The target is a secondary thiamine-phosphate synthase enzyme from Acetobacteraceae.

Target sequence: MKQHTHRLTLRTQGKGLVPITRPVLDWVSGTGIFTGLLTLWCPHTSCSLTVQENADSTVRADIAAFFETLVPEEHGRYQHSTEGPDDMPAHLRTMLTQSGLTIPVMDSGPVLGIWQGLYLFEHRRTPHRREIVLHLFGT

Starting minibinder sequence: MSNKYKLFLMYKIEYKDSEGEIRYKYNFEFENEDGKLLKIPFISEEGSDEDFDEYLEKAKEIIEEINQ

Predicted structure:
Amino acid sequence: MKQHTHRLTLRTQGKGLVPITRPVLDWVSGTGIFTGLLTLWCPHTSCSLTVQENADSTVRADIAAFFETLVPEEHGRYQHSTEGPDDMPAHLRTMLTQSGLTIPVMDSGPVLGIWQGLYLFEHRRTPHRREIVLHLFGT
Amino acid sequence: MSNKYKLFLMYKIEYKDSEGEIRYKYNFEFENEDGKLLKIPFISEEGSDEDFDEYLEKAKEIIEEINQ
């Protein structure tokens, strides 16, 4: 059994689903692990991780619009307001989504369905430096 | 009509080269309206945020020529 770790550093360009499938697949294939378990971890409280359809951009647009309705940047709505209007919404959106993903690796790749893409969900409206920790354990 | 490439994803990864030395690969991915991807890589020994900015500007210059 072997372990590999990696830090993927991204710069986001504001709110949205940032596709990270390609860098994750590239890294996994470079480890030489054939069968194992991949964990992705987002060590931030204002962005998160998700697995979502990768074929139709309107799915991602509808998801973004849904969260704008569910957790609006609305004056007076939140007690925590000292770090800008998108800060408390970003914390709530992070709480409602995932900080981590666990994905089996088989045949030297993460087992993703044909429609599944991996995404960092940026919840802040300005560009941010985001790190995603990858951990792969297997043979 | 417009088939111009626009910045889609930018990221840095850390890896070990064949001699075991730590290196950093910066990837800048651009996508056009047809979904076609261009990936422009840079490699550095330091992996600084300043390198990130420098390489981003170089990648944009390359794309501007392609978009002409």

All structures and binding effects described here are computational estimates, and none has been checked by experiment.

What does F8E do? Phe8 lies in the binder's first strand and has no assignable contacts, since the starting design cannot be placed reliably on the target.

Result: Predicted affinity increases greatly, and this mutant becomes the parent sequence, the basis for further edits. The binder now has a defined position, with Glu8 grazing the target's Val18 and Pro19. An acid may suit this arginine-rich surface, but such light contacts do not explain the gain.

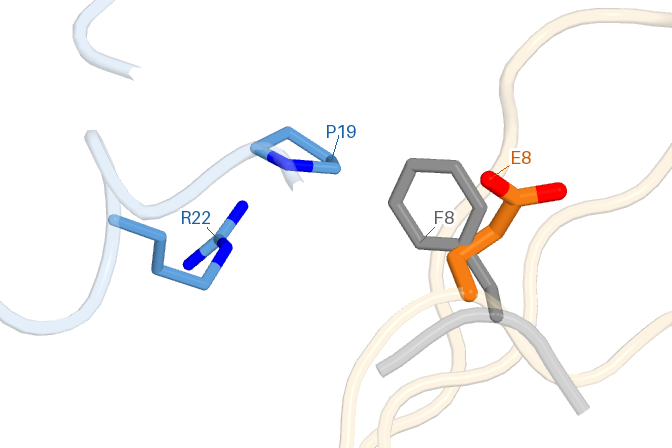
F8E beside the target's Pro19 and Arg22, with the old side chain gray, the new one orange and target residues blue. Each close-up shows one of several predicted models, with close polar atoms joined by dashes; the description keeps to bonds found in a majority of the models.

How does L9T/E29M/K39H compare, with one edit in each of three strands? Binder Leu9 rests on the target's Leu10 and Pro23, Glu29 brushes Arg22 and Pro23, and Lys39 forms a salt bridge with Asp26.

Result: It ranks worse and is set aside. Thr9 moves to the target's Val18 and hydrogen-bonds to Pro19's backbone, Met29 meets Pro19, and His39 only skims Arg22. Binder Glu8 gains contacts with Pro19 and Arg60, but these apparently cannot offset the lost hydrophobic packing and salt bridge.

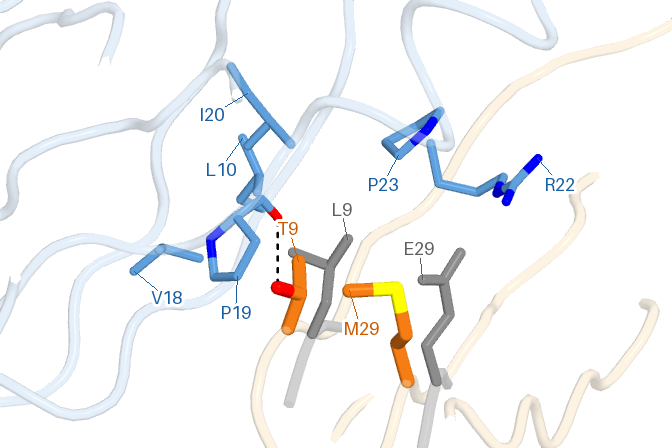
L9T and E29M near the target's Leu10, Val18, Pro19 and Pro23.

Does I13V matter? Ile13, in the binder's first strand, leans against the target's His6.

Result: The ranking is essentially unchanged, and the parent sequence stays. Val13 still reaches His6, so isoleucine's extra carbon seems dispensable.

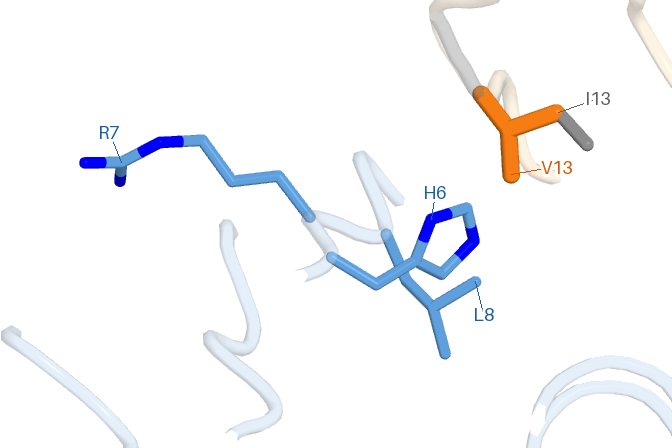
I13V beside the target's His6, Arg7 and Leu8.

What follows from E8V/F52L/D53E? Binder Glu8 lightly contacts the target's Val18 and Pro19. In the binder's helix, Phe52 lies against target Arg11 and Asp53 pairs with its charge.

Result: The mutant is far inferior by the score and is dropped. No dependable binding arrangement emerges. Removing the acid at position 8 and altering two partners of Arg11 could each contribute.

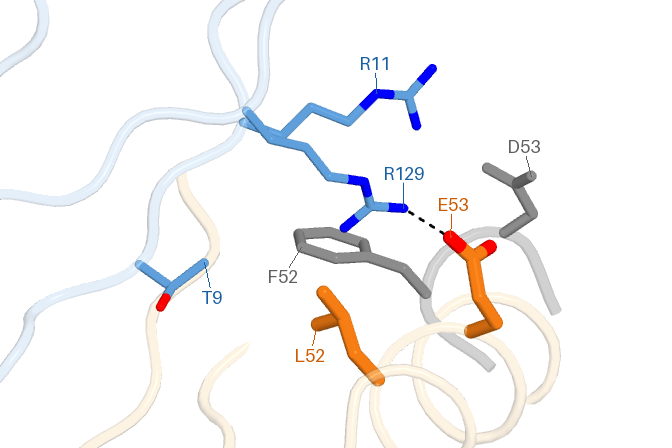
F52L and D53E near the target's Thr9, Arg11 and Arg129.

What about M10T/F52D? Binder Met10 makes a backbone-to-backbone hydrogen bond with target Arg11 and contacts both Arg11 and Gln13. Phe52 also rests on Arg11.

Result: The pair is expected to hurt badly and is not kept. The binder's placement becomes uncertain. Although aspartate complements arginine in charge, both replacements are short and polar, probably leaving Arg11 less nonpolar surface to lie against.

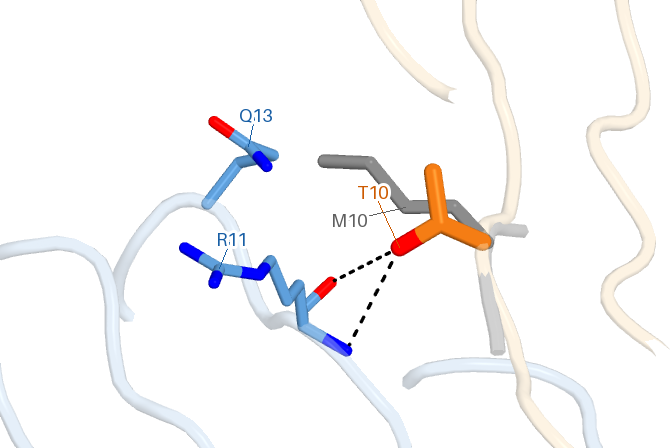
M10T beside the target's Arg11 and Gln13.

How does K12Y/I13V/K58E fare? Binder Lys12 touches target Thr9 and hydrogen-bonds with it through the backbone, Ile13 contacts His6, and Lys58 in the helix has no consistent partner.

Result: It ranks better and becomes the parent sequence. Tyr12 keeps the Thr9 contacts and adds a hydrogen bond to target Arg129, as does the backbone of binder Gly47. Val13 stays on His6, and Glu58 makes no lasting contact. The new bonds plausibly account for the gain, though a charge effect from K58E cannot be excluded.

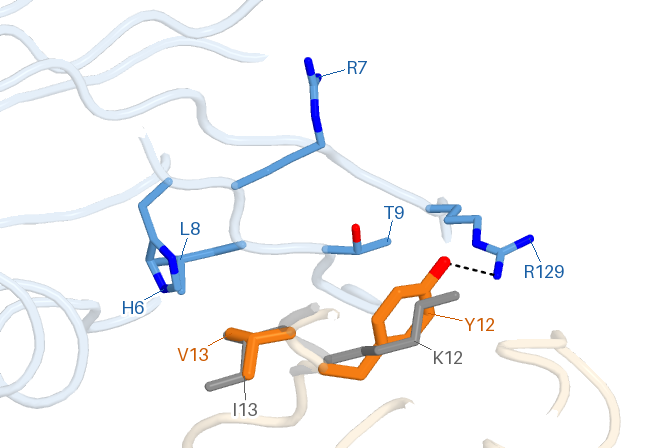
K12Y and I13V near the target's His6, Thr9 and Arg129.

What is the effect of E8Q/M10V/D49N? Binder Glu8 now forms a salt bridge with target Arg60. Met10 has backbone and packing contacts with Arg11, which Asp49 in the helix engages through a salt bridge and a backbone hydrogen bond.

Result: Predicted affinity decreases sharply, so the edits are discarded. Val10 retains the Arg11 contacts, but Gln8 merely brushes Val18 and Pro19, and Asn49 hydrogen-bonds to Arg129 instead. Turning two acids into neutral amides removes two salt bridges, the likeliest cost.

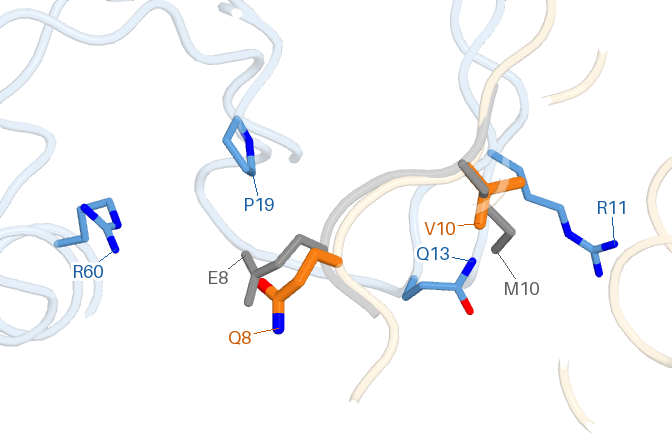
M10V and E8Q near the target's Arg11, Gln13, Pro19 and Arg60.

Where does Y26F/E31V rank? Both sites are in the binder's second strand: Tyr26 has no regular target contact, and Glu31 just reaches target Arg22.

Result: This mutant is superior by the score and takes over as the parent sequence. Phe26 remains away from the target, and Val31 only grazes Arg22. Elsewhere, binder Glu8 gains packing with Pro19 and a salt bridge to Arg22, while binder Leu7 leaves Gln13. Removing Glu31 may free Arg22 for another acid, but neither edit is tested alone.

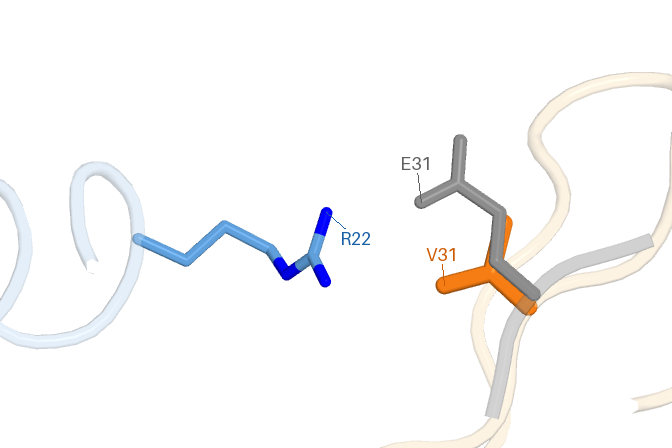
E31V beside the target's Arg22.

What happens with M10Q/D49Q? Binder Met10 bonds to the backbone of target Arg11 and lies against Arg11 and Gln13. Asp49 forms salt bridges with both Arg11 and Arg129.

Result: It ranks far worse and is abandoned. The binder shifts, leaving Gln10 faintly touching Pro19 and Gln49 without a stable partner. Binder Tyr12 also loses its bond to Arg129. Neutral glutamine cannot replace the salt bridges, and losing methionine's packing may compound the problem.

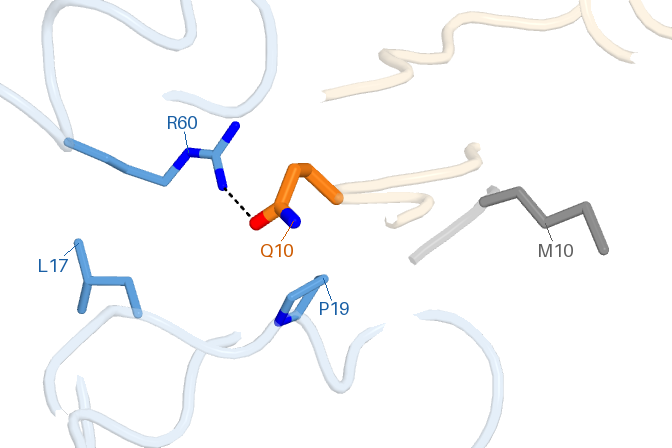
M10Q near the target's Leu17, Pro19 and Arg60, with the old binder overlaid on the new pose.

What does E29A do on its own? Glu29, in the binder's second strand, now has a salt bridge with target Arg22.

Result: Predicted affinity falls steeply, and Glu29 stays. The model no longer places the binder reliably. Alanine has neither the reach nor the charge to engage Arg22, suggesting that this ion pair anchors the sheet.

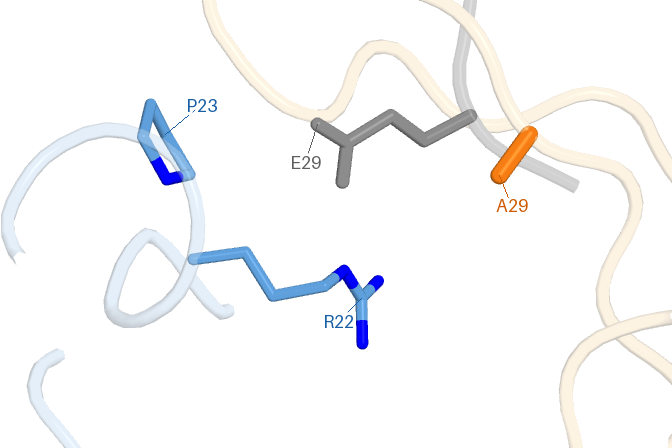
E29A near the target's Arg22 and Pro23, overlaid on the earlier design's pose.

And E29A/F52L together? These alter binder Glu29, paired with target Arg22, and Phe52, which rests on target Arg11.

Result: The combination is also far inferior by the score and is rejected. Its position on the target is unresolved. Since E29A alone does the same, little can be learned here about Leu52.

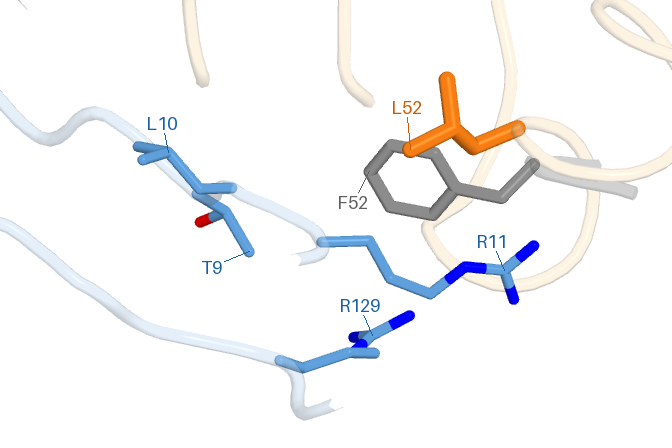
F52L near the target's Thr9, Arg11 and Arg129, overlaid on the earlier design's pose.

How does L9I/Y11S/F52N perform? Binder Leu9 sits against the target's Leu10, Ile20 and Pro23, Tyr11 against Leu8, Leu10 and Pro23, and Phe52 against Arg11.

Result: These edits are expected to hurt greatly, and none is retained. No convincing complex forms in the model. Two aromatic rings give way to small polar groups and Leu9 changes shape, probably stripping away much of the hydrophobic contact.

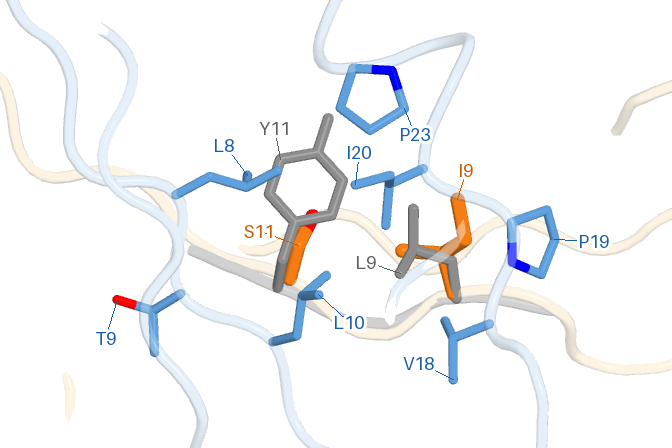
L9I and Y11S near the target's Leu8, Leu10, Ile20 and Pro23.

What comes of Y11F/D49W/D53I? Binder Tyr11 covers the target's Leu8, Leu10 and Pro23. Asp49 pairs with target Arg11 and Arg129, and Asp53 with Arg11.

Result: The mutant ranks much worse and is passed over, with no trustworthy placement. Phe11 preserves the ring, so replacing the helix's two arginine-facing acids with hydrophobic residues is the stronger suspect. A role for the tyrosine hydroxyl remains possible.

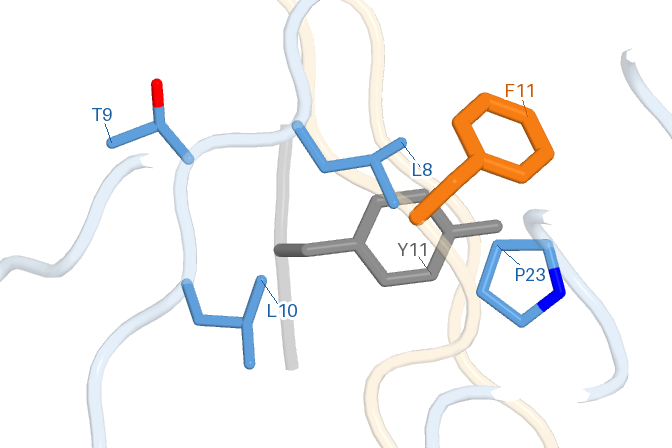
Y11F near the target's Leu8, Leu10 and Pro23, overlaid on the earlier design's pose.

What does F52L do alone? The ring of binder Phe52 lies against target Arg11.

Result: A large decrease in predicted affinity keeps Phe52 in place. Leu52 still touches Arg11 and binder Val13 gains target Leu8, but binder Leu9 loses Ile20 and Gly47 loses its bond to Arg129. A flat aromatic face may support arginine, or brace the helix, better than leucine does.

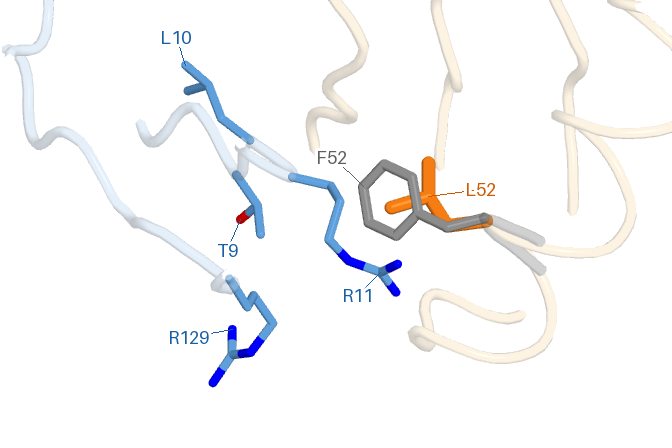
F52L near the target's Thr9, Arg11 and Arg129.

What about Y12I? Binder Tyr12 has backbone and packing contacts with target Thr9 and a hydrogen bond to Arg129.

Result: It is far inferior by the score, so Tyr12 remains. Ile12 maintains the Thr9 contacts but loses the Arg129 bond. The salt bridge from binder Asp49 to Arg11 also disappears, as does binder Leu9's contact with Ile20. Tyrosine's long reach and polar tip appear to matter beyond strand pairing.

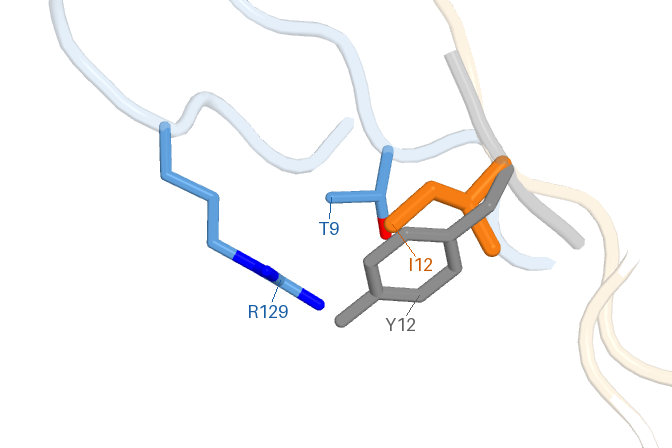
Y12I beside the target's Thr9 and Arg129.

How does Y12H/V13K/D53Y compare? Binder Tyr12 links the target's Thr9 and Arg129, Val13 contacts His6, and Asp53 forms a salt bridge with Arg11.

Result: It ranks far worse and is not adopted. His12 keeps Thr9 and Lys13 keeps His6, but Tyr53 finds no steady partner. The hydrogen bonds to Arg129 from binder positions 12 and 47 vanish. Weaker engagement of both arginines is a likely cause, though the edits cannot be separated.

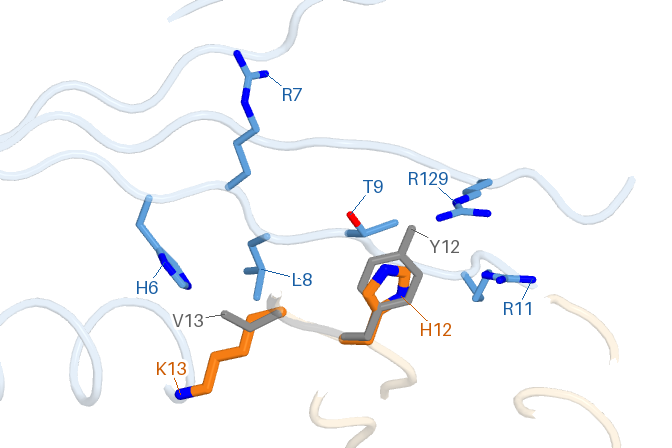
Y12H and V13K near the target's His6, Thr9, Arg11 and Arg129.

The best design overall carries F8E/K12Y/I13V/Y26F/E31V/K58E. It ranks far better than the start and has a confidently predicted interface.

Final sequence: MSNKYKLELMYYVEYKDSEGEIRYKFNFEFVNEDGKLLKIPFISEEGSDEDFDEYLEEAKEIIEEINQ

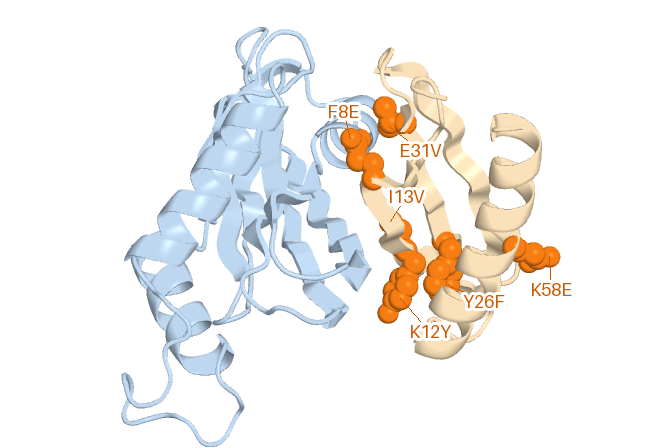
The final complex, with the target pale blue, the binder pale orange and side chains that differ from the start as orange spheres.

The predictions favor a binder strand that pairs with the target's, through backbone bonds from Met10 to target Arg11 and from Tyr12 to target Thr9. Along it, binder Leu9 and Tyr11 supply hydrophobic bulk for the patch formed by the target's Leu8, Leu10, Ile20 and Pro23. Binder position 13 accepts valine or isoleucine against His6.

Around this core, the models favor complementary charges: binder Glu8 and Glu29 for target Arg22, Asp49 for Arg11 and Arg129, Asp53 for Arg11, and Lys39 for Asp26. Binder Leu37 adds packing against Arg22. Two aromatic residues also matter, with Phe52 against Arg11 and Tyr12 hydrogen-bonded to Arg129.

The predictions argue against removing those acids or replacing those rings with smaller side chains, even hydrophobic ones. Single edits support this most directly at binder positions 8, 12, 29 and 52, while the other cautions rest on combined edits.